The binder, a nanobody, covers a patch made mostly of loops, with strands alongside, on a bacterial cupin type-2 domain-containing protein. All structures here are modeled, so every effect on binding is a prediction rather than a measurement.

Target sequence: MNVIRLKDAPTYHPPGHVDMRCLRVQGKEAGPSDGLVMNLCHLLPGGSTGMDASPVEKMYLVLEGRVTISNGETEVELDRWDSVRIAAHEPRLVENRTNVPATVLLAMPDPARPAPS

Starting nanobody: EVQLVESGGGLVQAGGSLRLFCAASGFTFSDYPMAWLRQAPGKRREWVALINTEGTTAYAKSVKDRFTISRDNAKNTVSLQMNSLKPEDTAIYFCAKDSKGRGRASISWGQGTQVTVSS

The predicted pose of the binder on its target:
């Protein structure tokens, strides 16, 4: 059993992210895992990941506020408890277009450990 | 000042191939994801391909498996290899850079290069 308290969670800084604070909650810098990574991302108003892609799938769950998520072809607004899956090599933009902070949970496979087929 | 200069466009027959180039200056090229956009006559500008700082790529469904984006950080260039071209690929192609300040509203792009695919 590995416990991470939010006050002790490592910060990480993805390239192209603006007005966001991203925390590793489990896996990678935050401790051992067999293939899962769990991250918590805070977005200030106007905060954005930029359009990017990942070699692994990502699942986002909105914990607070409202975010807009795009894959370059489809755009959706997600409220608290809404979720989306982004495929590996699918483009992804996450943006807070509101006047209040938003928080999302990001779950993904560890890129160093191939996801099950 | 950010400059993006596209080249390599031209006229090609359907089924043919073409390679586009983008020369970038005025910023630390290796720090930014780069993309290709296109705009056909009378249509909105659409996303085509992306390559990030770690080399991860993504493609629009209409071009997947036919187009290949690549980058050369030593030369500050982005390339788009276009194979199996179709008349629907006819457009002005733009090299694009994400501006780290303001999300998608801050995307910079060049003047574009015309690609025309004849049937």
């Amino acid at each position: 059993m590995n416990v991470i308290r939010l006050k002790d969670a490592p910060t990480y800084h993805p390239p192209g992210h603006v007005d966001m604070r991203c925390l590793r909650v489990q896996g990678k810098e935050a401790g051992p895992s067999d293939g899962l990574v769990m991250n918590l991302c805070h977005l200030l108003p106007g905060g954005s990941t930029g359009m990017d892609a990942s070699p692994v799938e990502k699942m986002y769950l909105v914990l607070e506020g409202r975010v807009t998520i795009s894959n370059g072809e489809t755009e959706v607004e997600l409220d608290r408890w809404d979720s989306v899956r982004i495929a590996a090599h699918e483009p992804r933009l996450v943006e807070n277009r509101t006047n209040v902070p938003a928080t999302v949970l990001l779950a993904m496979p560890d890129p160093a450990r191939p996801a099950p087929s | 000042e950010v400059q993006l200069v596209e080249s390599g466009g031209g006229l090609v027959q359907a089924g043919g191939s073409l390679r586009l180039f983008c020369a970038a200056s005025g910023f630390t090229f290796s720090d930014y994801p780069m993309a290709w956009l296109r705009q056909a006559p009378g249509k909105r500008r659409e996303w085509v391909a992306l390559i990030n700082t770690e080399g991860t790529t993504a493609y629009a469904k209409s071009v997947k498996d036919r187009f290949t984006i690549s980058r050369d950080n030593a030369k500050n260039t982005v390339s788009l290899q276009m194979n199996s071209l179709k008349p629907e690929d006819t457009a002005i192609y733009f090299c694009a850079k994400d501006s780290k300040g303001r999300g998608r509203a801050s995307i910079s792009w060049g003047q574009g290069t015309q690609v025309t695919v004849s049937s």

Numbering is sequential along each chain, not by an antibody scheme. At the start, the binder's CDR2 lies against target Met51 to Ser54, His89 and Pro91. From its framework, Trp47 rests on target Pro91, and the Lys61 backbone hydrogen-bonds to target Glu73. Each step edits the current lead, the best design so far.

## Step 1: position 58

Q: What does p.Ala58Val do in CDR2?

A: Predicted affinity falls sharply. Ala58 sits against target Pro91, and with valine the binder has no reliable placement. A branched side chain probably needs more room than this spot offers.

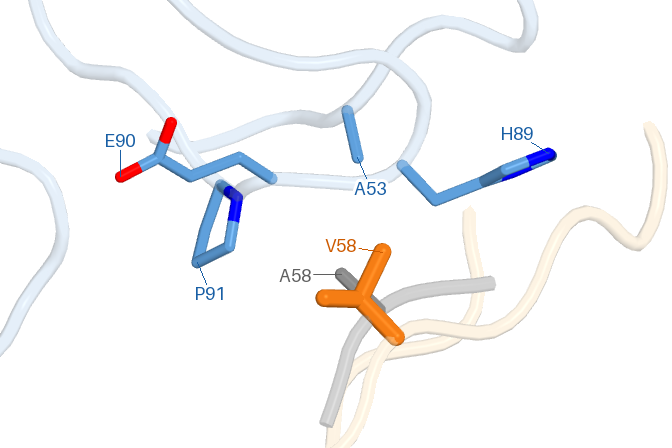
The p.Ala58Val edit near target His89 and Pro91, with the old side chain gray, the new one orange and target residues blue. Dashes in these pictures mark polar contacts in a single prediction; the discussion ignores those that don't recur across predictions.

## Step 2: position 104

Q: How does p.Arg104Gly fare in CDR3?

A: It is predicted to weaken binding. Arg104 lies near the like charge of target Arg97, yet removing it leaves the pose uncertain. That contact does not explain the loss, though glycine may loosen the loop.

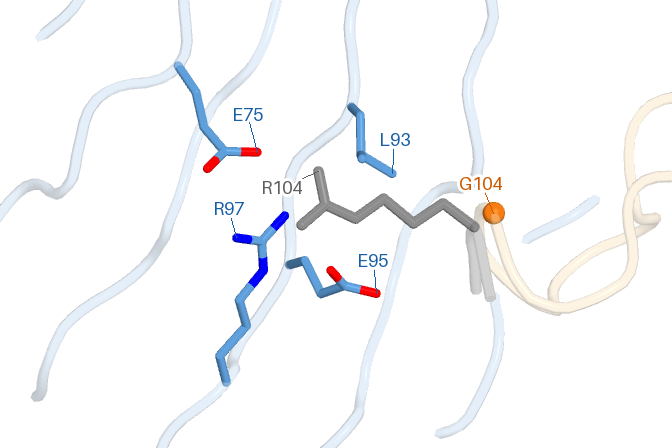
The p.Arg104Gly edit with target Glu95 and Arg97.

## Step 3: positions 56 and 101

Q: What follows from p.Thr56Phe/p.Gly101Gln?

A: The variant is predicted to bind far worse. Thr56 in CDR2 rests on target Ala53 and Ser54, while Gly101 in CDR3 grazes target Val18. Either larger replacement could crowd the interface, but no dependable pose emerges to show how.

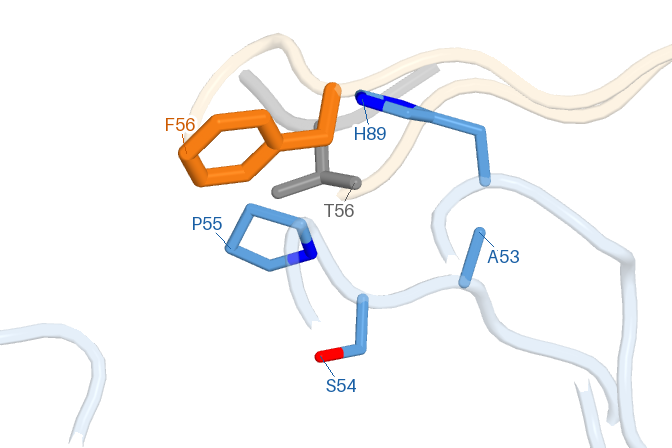
The p.Thr56Phe edit with target Ala53, Ser54 and Pro55.

## Step 4: positions 52 and 101

Q: How does p.Asn52Ile/p.Gly101Ala compare?

A: It scores far below the current lead, with no settled pose. Asn52 in CDR2 hydrogen-bonds to target Asp52 and the backbone of Ala53, which an isoleucine side chain cannot do. That is a plausible cost, though losing the flexible Gly101 may also matter.

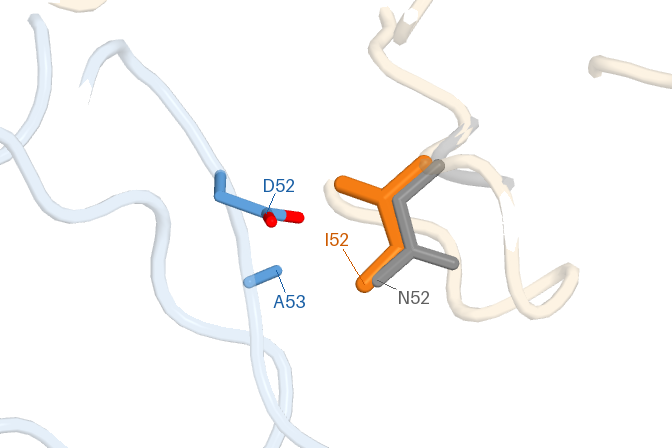
The p.Asn52Ile edit, laid onto the earlier pose, with target Asp52 and Ala53.

## Step 5: positions 53 and 57

Q: What comes of p.Thr53Met/p.Thr57Leu in CDR2?

A: Predicted affinity is about unchanged, so the starting design remains the current lead. Met53 packs against target Pro15, which threonine only brushes. Leu57 keeps the hydrogen bond to target His89, probably because it comes from the binder's backbone.

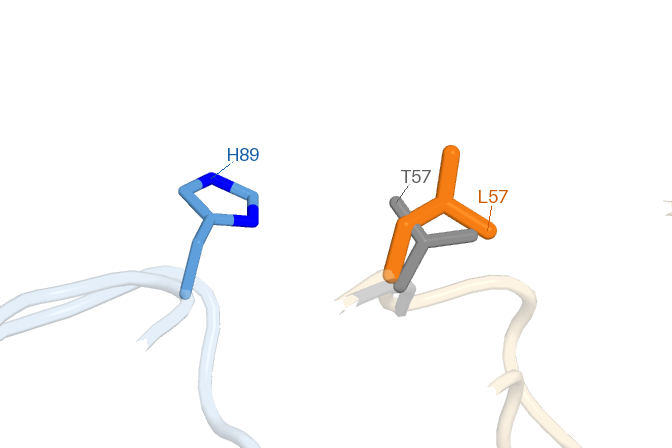
The p.Thr57Leu edit with target His89.

## Step 6: position 99

Q: What is the effect of p.Ser99Tyr in CDR3?

A: Predicted affinity rises, and this variant becomes the current lead. Serine has no lasting contact, whereas tyrosine lies against target Met51, an aromatic ring being a natural partner for methionine. Nearby, binder Lys100 gains a hydrogen bond to the target's Gly16 backbone. Binder Arg104 gains one to the target's Gly46 backbone, plus a salt bridge with target Glu95, suggesting that tyrosine helps seat the whole loop.

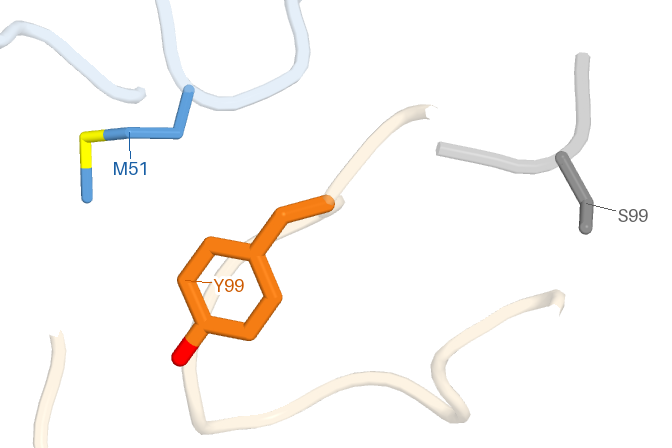
The p.Ser99Tyr edit with target Met51, the old binder laid onto the new pose.

## Step 7: positions 50 and 99

Q: What happens with p.Leu50Glu/p.Tyr99His?

A: The pair is computed to be strongly unfavorable and yields no trustworthy pose. Leu50 in CDR2 covers target Met51 and Asp52, so glutamate would bring a charge beside both a nonpolar side chain and another acid. Histidine also offers Met51 a smaller, more polar ring. Either could be responsible.

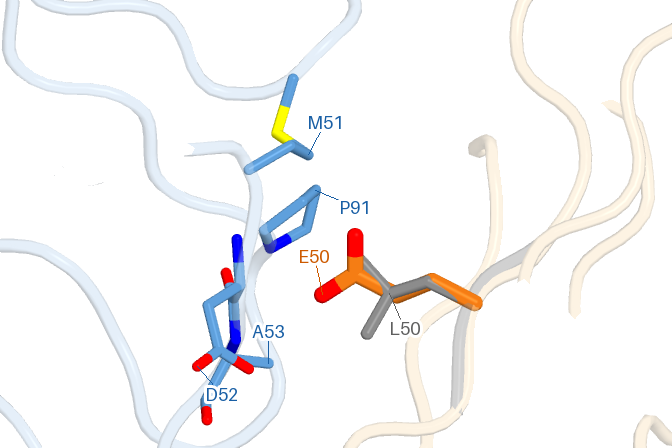
The p.Leu50Glu edit, laid onto the earlier pose, with target Met51 and Asp52.

## Step 8: positions 52 and 58

Q: How does CDR2 respond to p.Asn52Tyr/p.Ala58Phe?

A: Predicted affinity falls steeply, and the binder's placement becomes uncertain. Tyrosine replaces the compact amide that bonds to target Asp52 and Ala53, while phenylalanine puts a ring where a methyl meets target Pro91. Crowding is plausible at both sites.

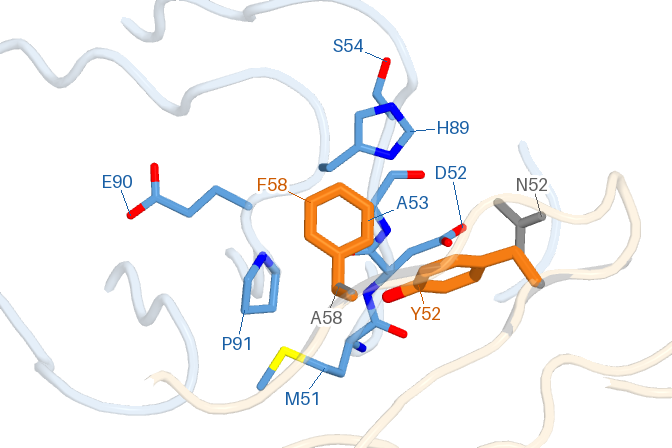
The p.Asn52Tyr/p.Ala58Phe edits, laid onto the earlier pose, with target Asp52, Ala53 and Pro91.

## Step 9: positions 33 and 107

Q: What does p.Pro33Met/p.Ile107Gly do across CDR1 and CDR3?

A: It is predicted to strengthen binding greatly, and both edits carry forward. Met33 just reaches target Met51, where proline has no stable contact; position 107 has none before or after. Binder Arg102 now forms a salt bridge with target Glu95 and lies against target Arg97 despite their like charges, while binder Arg104 loses its bond to target Gly46. The loops may be settling differently, but neither edit can take the credit alone.

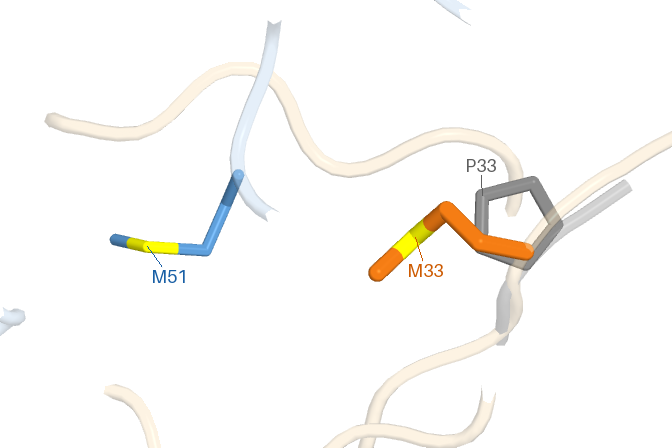
The p.Pro33Met edit with target Met51.

## Step 10: positions 58 and 102

Q: Where does p.Ala58Leu/p.Arg102Trp rank?

A: It scores far below the current lead and lacks a convincing pose. Leucine adds bulk beside target Pro91, like the other replacements for Ala58. Tryptophan cannot keep Arg102's salt bridge to target Glu95, so both edits may contribute.

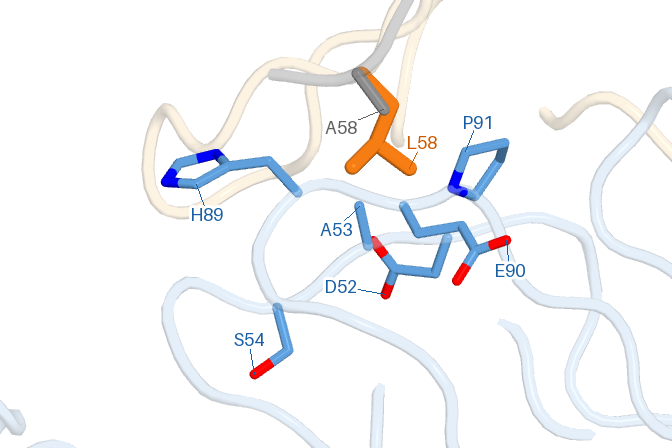
The p.Ala58Leu edit, laid onto the earlier pose, with target His89, Glu90 and Pro91.

## Step 11: position 100

Q: What results from p.Lys100Phe in CDR3?

A: The edit is computed to be roughly neutral, and Lys100 stays. Phenylalanine gives up the hydrogen bond to the target's Gly16 backbone and instead packs against target Val18 and Gly50. Nonpolar contact appears to offset the polar one lost.

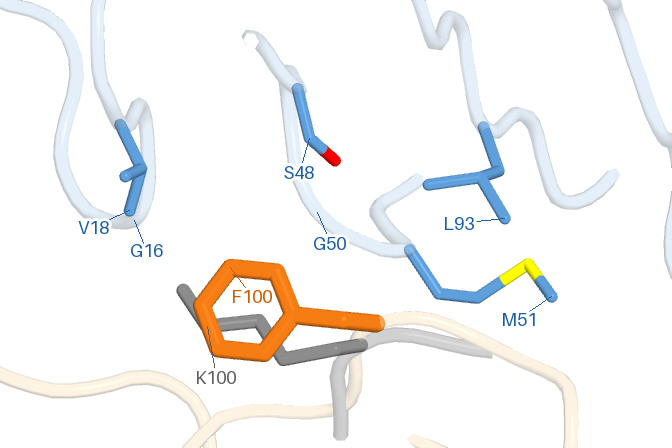
The p.Lys100Phe edit with target Gly16, Val18 and Gly50.

## Step 12: positions 56 and 99

Q: How does p.Thr56Glu/p.Tyr99Phe turn out?

A: It is predicted to bind much worse. Residue 56 shifts from target Ala53 and Ser54 to Pro55. Tyr99 in the current lead both packs against target Met51 and shares a backbone hydrogen bond with it, whereas Phe99 hardly reaches it. The bonds from binder Thr57 to target His89 and binder Lys100 to target Gly16 also vanish. The added charge, the missing tyrosine hydroxyl or both may unseat these loops.

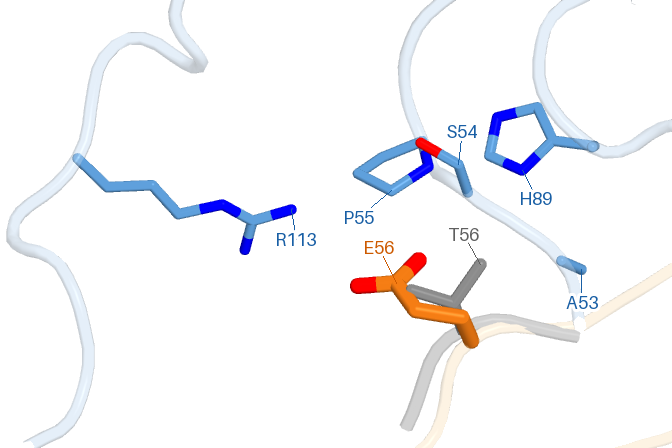
The p.Thr56Glu edit with target Ala53, Ser54, Pro55 and His89.

## Step 13: position 98

Q: What about p.Asp98Leu in CDR3?

A: Predicted affinity falls a long way, and no reliable pose remains. Asp98 only skims target Gly16, so its contacts do not explain the result. It may help hold CDR3 in shape.

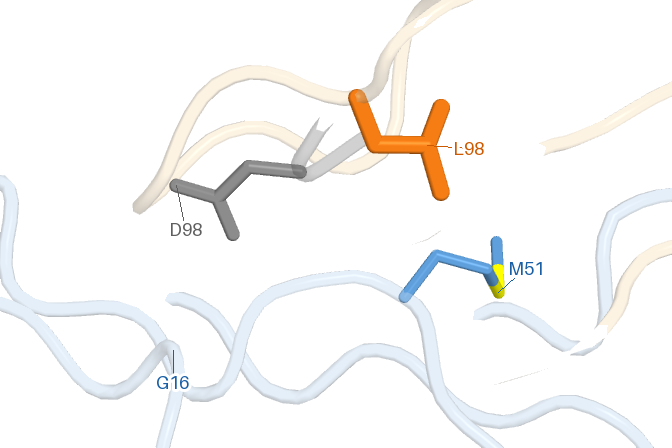
The p.Asp98Leu edit with target Gly16 and Met51.

## Step 14: positions 33 and 57

Q: What is the outcome of p.Met33Pro/p.Thr57Ala?

A: The pair is computed to be unfavorable. Proline loses the light contact with target Met51, while Ala57 keeps the backbone bond to target His89. This points toward position 33, although a cost from alanine cannot be excluded.

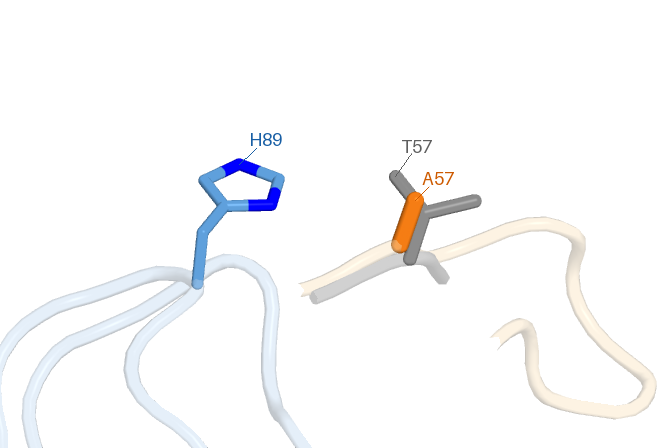
The p.Thr57Ala edit with target His89.

## Step 15: position 102

Q: How does p.Arg102Gln fare in CDR3?

A: It is predicted to weaken binding greatly. The salt bridge with target Glu95 disappears, and glutamine makes only glancing contact with target Gly72, Glu75 and Arg97. Binder Tyr99 also loses its backbone bond to target Met51. Arginine's reach and charge seem to suit the glutamates here.

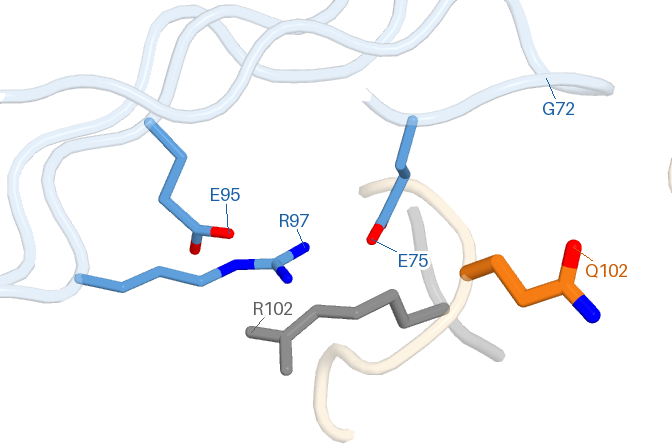
The p.Arg102Gln edit with target Gly72, Glu75, Glu95 and Arg97.

## Step 16: positions 56 and 100

Q: What happens with p.Thr56Val/p.Lys100Arg?

A: The variant is predicted to bind better, and both edits are kept. Valine, similar in size to threonine but nonpolar, retains target Ala53 and Ser54 and adds Pro55. Arg100 keeps the bond to target Gly16 and also hydrogen-bonds to the backbone and side chain of target Ser48. Binder Arg102 moves its salt bridge from target Glu95 to Glu75, and binder Arg104 comes near target Arg97. Either edit could supply the gain.

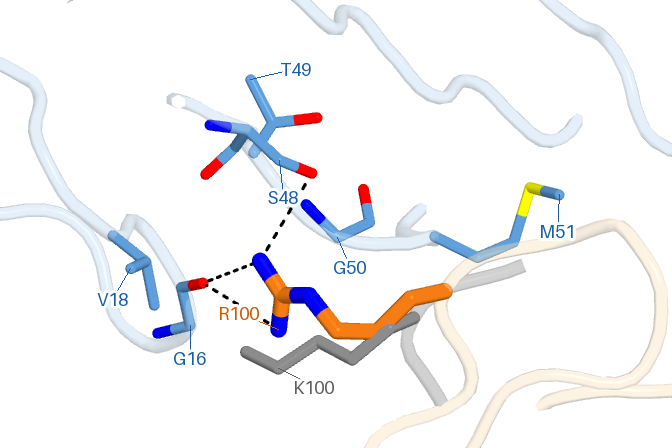
The p.Lys100Arg edit with target Gly16 and Ser48.

## The overall lead and what the target favors

The best design carries p.Pro33Met/p.Thr56Val/p.Ser99Tyr/p.Lys100Arg/p.Ile107Gly. It has a confidently modeled interface and is predicted to bind far better than the start.

Final sequence: EVQLVESGGGLVQAGGSLRLFCAASGFTFSDYMMAWLRQAPGKRREWVALINTEGVTAYAKSVKDRFTISRDNAKNTVSLQMNSLKPEDTAIYFCAKDYRGRGRASGSWGQGTQVTVSS

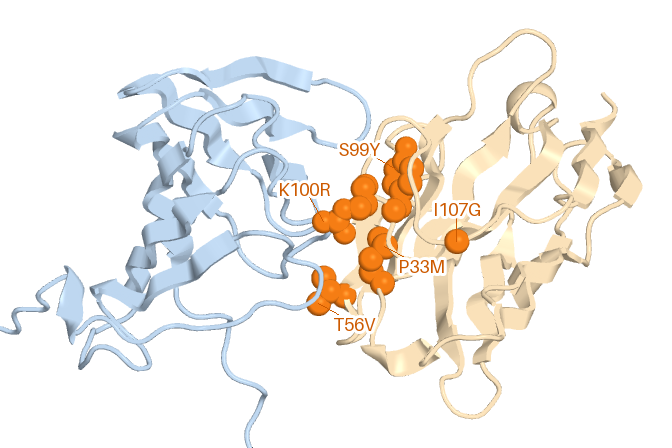
The whole final complex, with the target pale blue, the binder pale orange and side chains that differ from the start as orange spheres.

The predictions favor surrounding target Met51 with nonpolar and aromatic side chains: binder Met33, Leu50 and Tyr99. Binder Trp47 and a small Ala58 cover target Pro91, Asn52 supplies hydrogen bonds, and a compact Val56 fits along target Ala53 to Pro55. Binder position 57 bonds through its backbone and appears more tolerant.

In CDR3, they favor long, positive side chains: Arg100 for hydrogen bonds to target Gly16 and Ser48, and Arg102 and Arg104 for salt bridges to target Glu75 and Glu95, even with target Arg97 close by.

They argue against enlarging binder Ala58, removing the arginine at 102 or 104, or swapping Asp98 for leucine. Less certainly, since these edits come in pairs, they also disfavor acids at 50 or 56, a ring at 56, and replacing Asn52, Tyr99 or Gly101.